Nanobody variants against a Lacticaseibacillus DUF2922 domain-containing protein

A phenylalanine in a loop just beyond a helix marks the binding site on this DUF2922 domain-containing protein from Lacticaseibacillus. The site takes in that loop, the largely nonpolar face of the helix and a nearby strand. The binder is a nanobody of 118 residues.

Target sequence: MLGNLVLTFLDSQNKKRNLTIREIPETVDPEAVKALVELITVQNFFGNDDISWYQSAYSAKLVLTTEKIYFSV

Starting nanobody: QVQLVESGGGLVQAGGSLRLSCAASGSTSSLDSNGWYRQAPGKERELVAAIRLSDDSTYYADSVKGRFTISRDNAKNTVYLQMNSLKPEDTAVYYCAALSIRYIIIYWGQGTQVTVSS

Predicted structure:
């Protein structure tokens, strides 16, 4: 099952910013998620000259959605 | 799919130096970053140094700044960690890591032991 990995950071102004990565297997290794978040915060992959968007980690979660079809026409 | 092989660990006296190597093979074109982590017994794995592959910008943990240097050789798909002025508290298993942001994958090496005696 695939879900959306939602990484929440605090930017350099202490506001929350999300980074969402789609199509992540539910079997994703939590240690890989932690390492990914850490590398993002230290390497400044994203942002502009005035604001580092992903300055510190706040949370990470995998959002899974399932459907049960009761009927179709 | 990427394989990482570390080498260069060992036993060294305090104040000494070691150079760790991490050779990458496989689908390395998808990689965005390399890093070195370390884990001492009973402690969590911690990021020591990292290099962004697009522009070679580097990161160092405060505990190793000025003593450790991360570098790479693109032709060999190899990343290095030069460790100088080693201290007993640097004793740990050192792991090479490679990151692909696109696939949300961290590849890990097997680890190499570094032991610094006083």
């Amino acid at each position: 099952m695939l879900g959306n990995l939602v990484l929440t950071f605090l930017d350099s102004q202490n506001k929350k910013r999300n980074l969402t990565i789609r199509e992540i297997p539910e079997t994703v290794d939590p240690e890989a998620v932690k390492a990914l978040v850490e590398l993002i915060t230290v390497q400044n992959f994203f942002g502009n000259d005035d604001i580092s968007w992903y300055q510190s980690a706040y949370s990470a979660k995998l959002v899974l959605t399932t459907e049960k079809i009761y009927f179709s026409v | 799919q990427v394989q990482l092989v570390e080498s260069g660990g060992g036993l060294v006296q305090a104040g000494g130096s070691l150079r760790l190597s991490c050779a990458a093979s496989g689908s390395t074109s998808s990689l965005d970053s390399n890093g070195w982590y370390r884990q001492a017994p009973g402690k969590e794995r911690e990021l020591v140094a990292a290099i962004r592959l697009s522009d070679d910008s580097t990161y160092y943990a405060d505990s190793v700044k000025g003593r450790f240097t991360i570098s790479r050789d693109n032709a060999k798909n190899t990343v290095y960690l030069q460790m100088n002025s080693l201290k007993p508290e640097d004793t740990a298993v050192y792991y090479c890591a490679a990151l692909s942001i696109r696939y949300i994958i961290i590849y890990w090496g097997q680890g190499t032991q570094v032991t610094v005696s006083s």

Residues are numbered sequentially along each chain, not by an antibody scheme. All structures and binding outcomes here are computed, and none is measured. Each variant is compared with the parent sequence, the best design up to that point.

1. D32Y+R52H+S57A+I106P alters all three CDRs. Binder R52 hydrogen-bonds to the backbone of target Q43 and N44 and packs on F45, which binder D32 only grazes. Binder I106 rests on target A32 and A35, while S57 has no steady partner. The combination is predicted to compromise affinity. No reliable pose emerges, and no single substitution can be blamed.

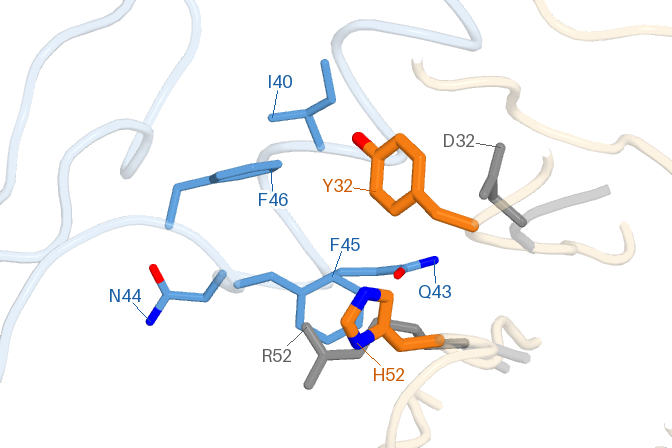
R52H and D32Y near target Q43, N44 and F45, with old side chains gray, new ones orange and target residues blue. Only one of the repeated predictions is pictured each time, with dashes for its possible hydrogen bonds; the text goes by what most predictions agree on, which may be fewer bonds.

2. R52L changes only the CDR2 arginine that holds the backbone of target Q43 and N44. Adding it should make binding weaker. The model finds no dependable pose, probably because leucine lacks arginine's reach and its hydrogen-bond donors.

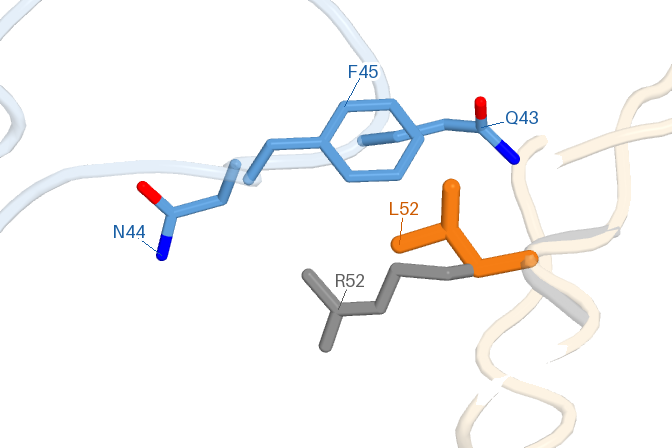
R52L laid onto the parent's pose, with target Q43, N44 and F45.

3. I101M replaces a CDR3 isoleucine that lies against target F45. Carrying it, the nanobody is probably a stronger binder than its parent. M101 packs on target I40 and Y54, and binder L99 also gains I40, although binder S33 loses a hydrogen bond to target Q43. The flexible, unbranched methionine seems to reach nonpolar surface that isoleucine cannot. I101M is carried forward.

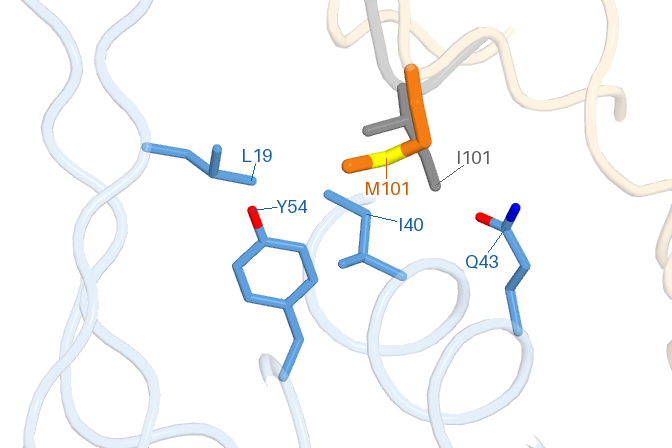
I101M near target I40 and Y54, with the old binder laid onto the new pose.

4. S33F+A50Y+R52N+I105Y introduces three aromatic rings. Binder S33 and R52 contact target Q43, A50 brushes target L39 and V42, and I105 brushes target L36. With these changes, the binder likely ranks below its parent. In a shifted pose, F33 and Y50 pack on target L39 and Y50 hydrogen-bonds to Q43, but N52 loses arginine's backbone bond and framework Y37 leaves target A35. The new contacts apparently do not repay the losses.

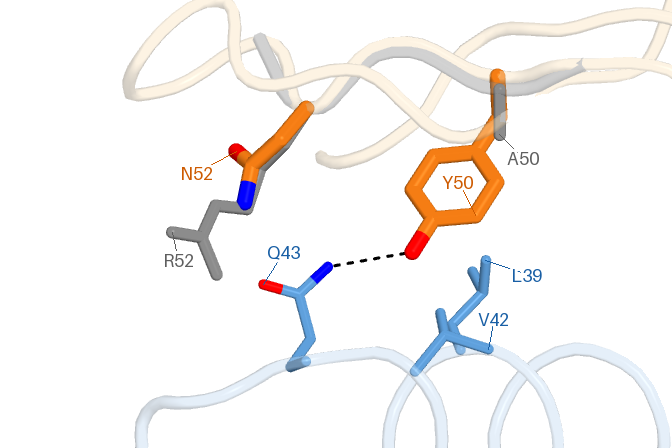
A50Y and R52N near target L39, V42 and Q43, with the old binder laid onto the new pose.

5. Y103P replaces a CDR3 tyrosine that only skims target I21. The computation predicts that it strengthens binding. P103 has no steady target contact, but its neighbor I104 regains target L36 while I106 loses target L39. Proline restricts the backbone, so the benefit may come from shaping the loop. Y103P is kept.

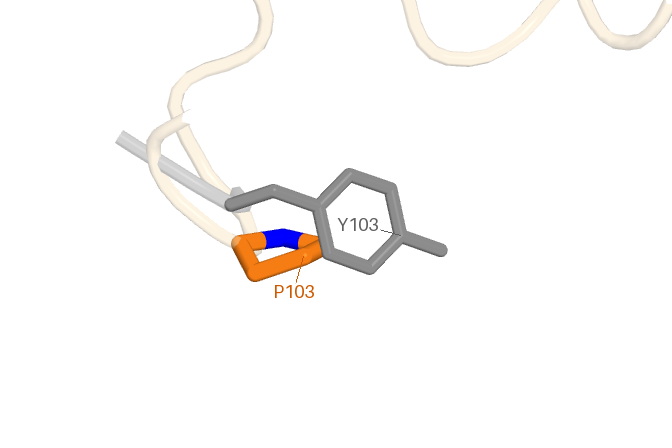
Y103P, with no target residue close enough to be drawn.

6. S33M lengthens a CDR1 side chain that lies against target Q43 and F45. The predicted result is a large setback. M33 packs on target L39, V42 and Q43 but leaves F45. The contacts alone do not explain so steep a drop, though the longer chain may fit poorly in this pose.

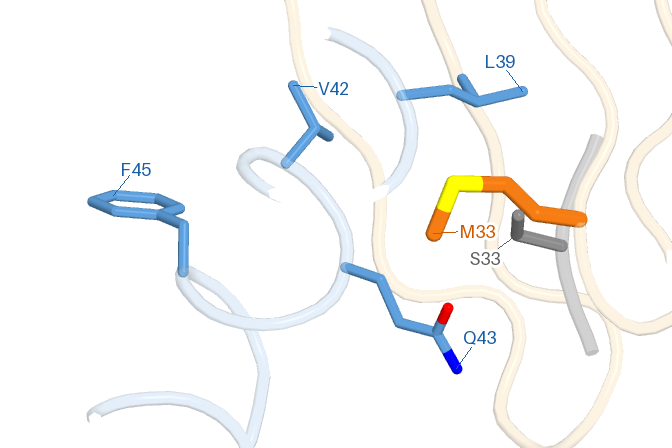
S33M among target L39, V42, Q43 and F45.

7. S33T+S100R+R102S+I106L changes binder S33, beside target Q43 and F45, and I106, on target L36, plus two CDR3 residues without steady partners. The set is predicted to leave affinity about where it was. T33 trades target F45 for L39 and a hydrogen bond to Q43, and L106 adds target A35. R100 and S102 stay unengaged. Any gains and losses appear to balance, and the parent stands.

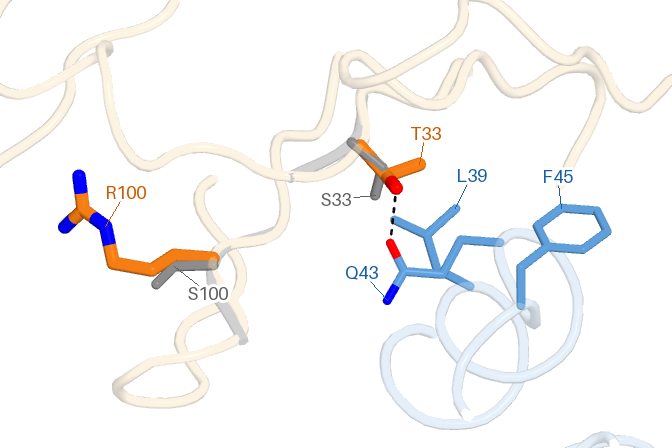
S33T and S100R, with target L39, Q43 and F45.

8. S33M+S57A+I104V+I106L again touches every CDR. Binder S33 meets target Q43 and F45, S57 has no steady contact, I104 spans target L19, I21 and L36, and I106 meets L36. Adding these should make binding tighter. The pose shifts: M33 now packs on target L39, F45 and F46, A57 on F45, V104 on I21 and L36, and L106 on A35 and L36. Binder R52 moves its backbone bond from target Q43 to F45. Since S33M alone fares badly, methionine probably depends on its companions and the new pose. All four are carried forward.

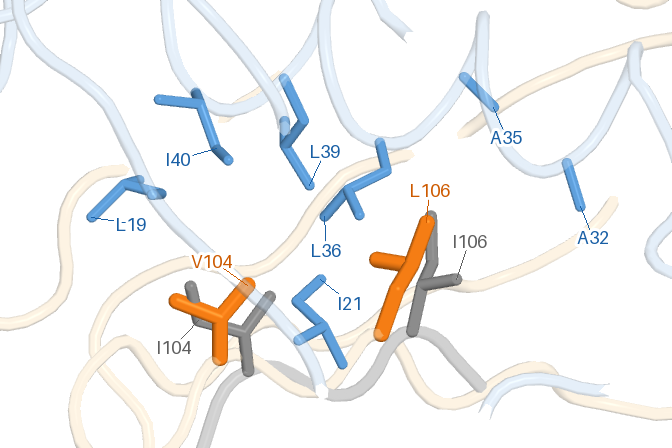
I104V and I106L near target L19, I21, A35 and L36.

9. M101S shortens the CDR3 methionine, now packed on target I40, F46 and Y54. Carrying it, the nanobody is probably a much weaker binder. S101 makes no steady contact, and binder D32 and M33 lose target F46 and F45, respectively. Serine seems too small and polar for this hydrophobic patch.

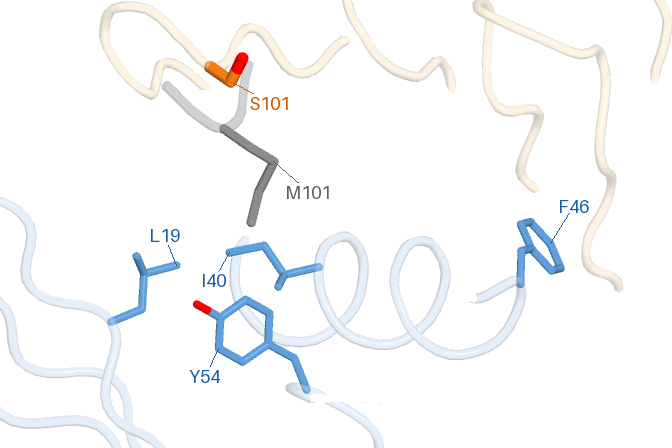
M101S facing target I40, F46 and Y54.

10. M101W puts the largest side chain in place of the same methionine, among target I40, F46 and Y54. With it, the binder likely ranks far below its parent. W101 keeps target I40 but exchanges F46 and Y54 for L19 and Q43, and binder R52 loses its backbone bond. Hydrophobicity is evidently not enough, and the rigid ring probably has the wrong shape.

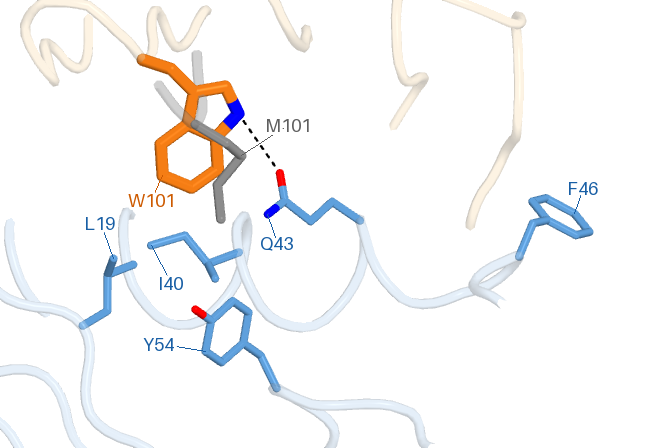
M101W among target L19, I40, Q43, F46 and Y54.

11. M33Y+L99I+M101F+L106E alters binder M33, L99 and M101, which all touch target F46, and L106, which lies on target A35 and L36. The computation predicts greatly weakened binding. No convincing pose remains. Crowding by the rings and a charge on nonpolar surface are both plausible causes.

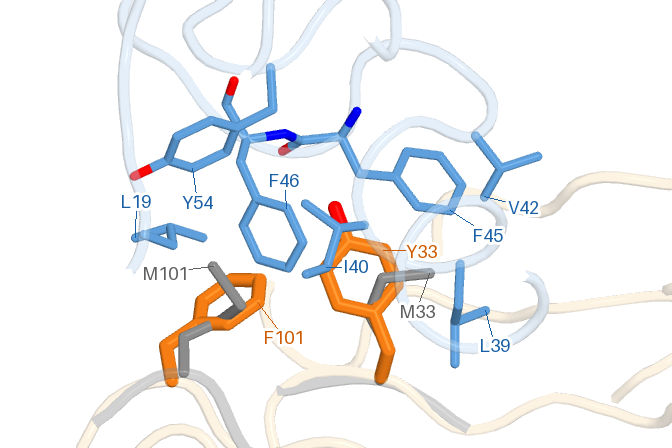
M101F and M33Y laid onto the parent's pose, with target L39, I40, F45, F46 and Y54.

12. D32L+T58G+Y59W+L106F changes binder D32 on target F46, T58 at the fringe of target Q43 and F45, Y59 on target V42 and Q43, and L106 on target A35 and L36. The predicted result is a setback. W59 keeps the same partners and F106 adds target L39, but L32 only grazes target F46 and binder L99 loses target I40. The larger residues may disturb the packing nearby.

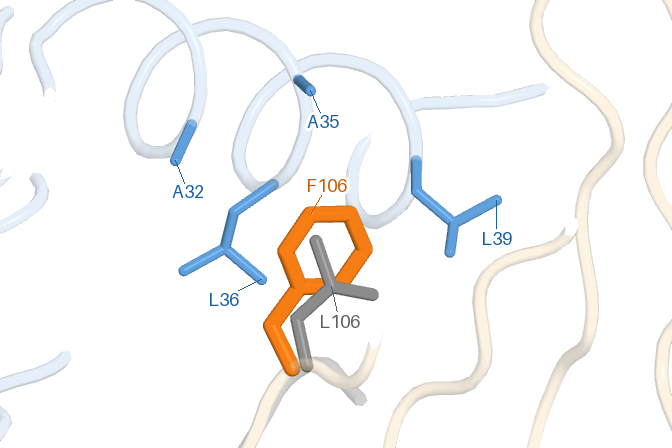
L106F beside target A35, L36 and L39.

13. R52V replaces the arginine that now packs on target F45 and hydrogen-bonds to its backbone. The substitution is predicted to compromise affinity severely. The complex has no reliable pose. Like leucine, valine has no side-chain donor, which suggests that this polar link anchors the shifted pose too.

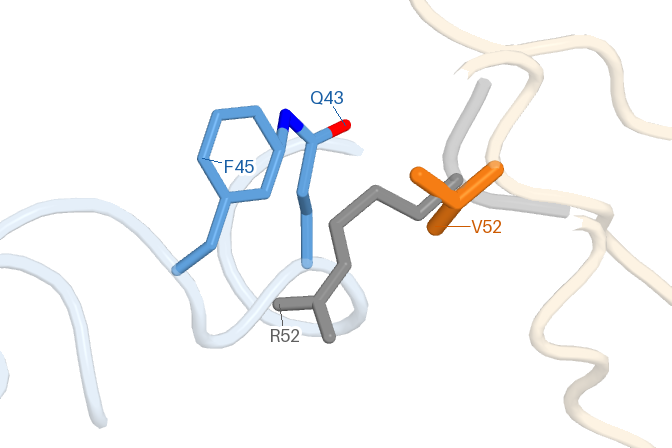
R52V near target Q43 and F45.

14. L106D exchanges the CDR3 leucine on target A35 and L36 for aspartate. Adding it should make binding much weaker. The model settles on no clear pose. A carboxylate against these nonpolar residues would probably shed water without gaining a partner.

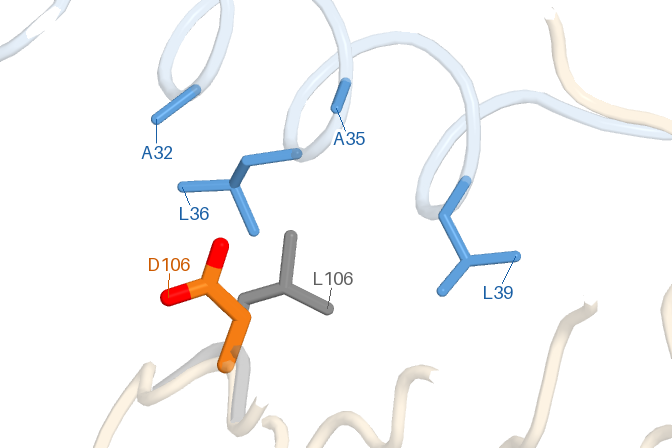
L106D laid onto the parent's pose, with target A32, A35, L36 and L39.

15. L31I+M33S+T58P+M101L replaces binder M33, on target L39, F45 and F46, and M101, on target I40, F46 and Y54. Binder L31 and T58 make little or no contact. Carrying these, the nanobody is probably a weaker binder. S33 returns to target Q43 and F45, L101 meets F45 and F46, and binder R52 bonds to target Q43 and N44 again. The interface resembles the starting one, possibly because both methionines are gone.

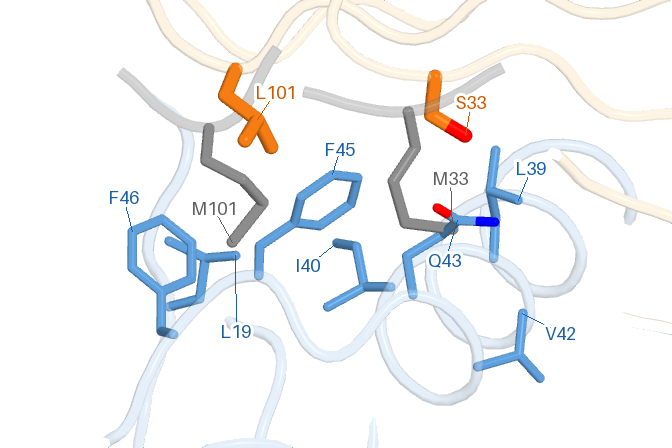
M33S and M101L near target L39, I40, Q43, F45 and F46.

16. T58P alone changes the CDR2 threonine that skims target Q43 and F45. With it, the binder likely ranks alongside its parent. The backbone of P58 hydrogen-bonds to target Q43, and binder Y59 gains target F45, without evident benefit. Proline seems tolerated here, so the previous loss more likely comes from the other substitutions. The parent stands.

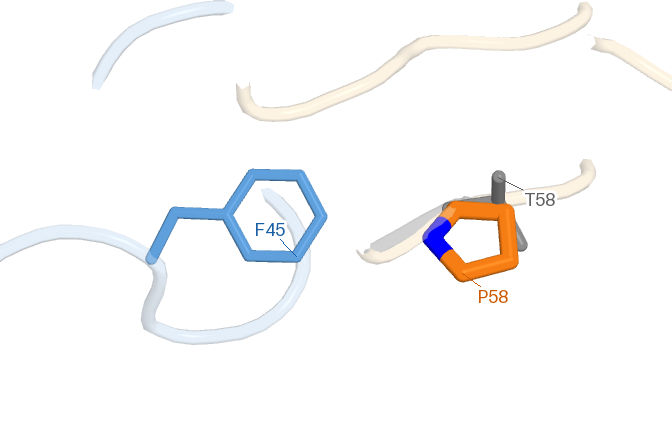
T58P beside target F45.

17. R52S+Y59R+L99Y+V104A changes binder R52 on target F45, Y59 on target V42 and Q43, L99 on target L39, I40 and F46, and V104 on target I21 and L36. The computation predicts far weaker binding. No credible pose is found. Losing the arginine could be enough, so the other substitutions cannot be judged.

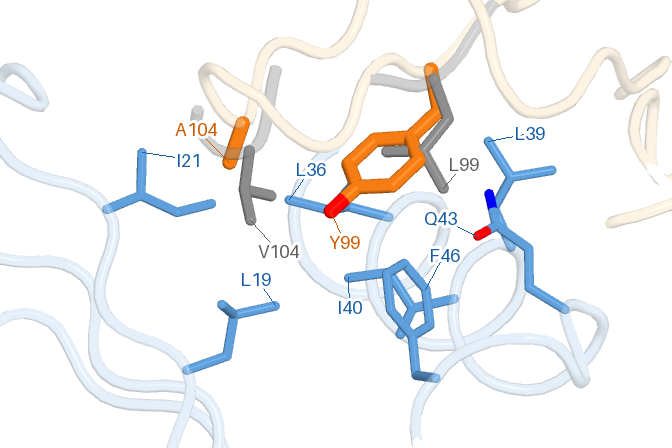
L99Y and V104A near target I21, L36, L39, I40 and F46.

The best design is variant 8, which differs from the start by S33M+S57A+I101M+Y103P+I104V+I106L. It is predicted to bind far better than the starting nanobody, with a confidently modelled interface.

Final nanobody: QVQLVESGGGLVQAGGSLRLSCAASGSTSSLDMNGWYRQAPGKERELVAAIRLSDDATYYADSVKGRFTISRDNAKNTVYLQMNSLKPEDTAVYYCAALSMRPVILYWGQGTQVTVSS

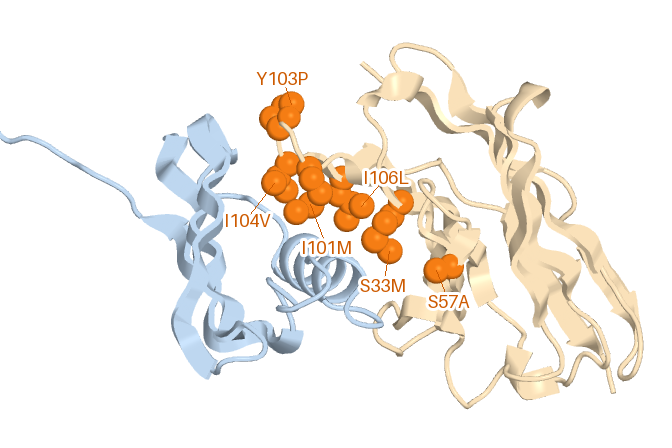
The final complex, with the target pale blue, the binder pale orange and side chains that differ from the start as orange spheres.

For this target, the predictions favor close nonpolar packing with a polar anchor. Binder position 52 calls for arginine, bonded to the target loop's backbone at F45. Position 101 does best with flexible methionine against target I40, F46 and Y54. Aliphatic side chains at binder 99, 104 and 106 cover the target helix and I21, while framework Y37, L47 and W108 rest on the same helix. Proline at binder 103 helps without a steady contact. Methionine at binder 33 is favored only in company, here with A57, V104 and L106, where it reaches target L39, F45 and F46.

The predictions argue against replacing binder R52, placing serine or tryptophan at 101, or putting an acidic residue at 106. No variant that adds aromatic bulk is predicted to improve on its parent.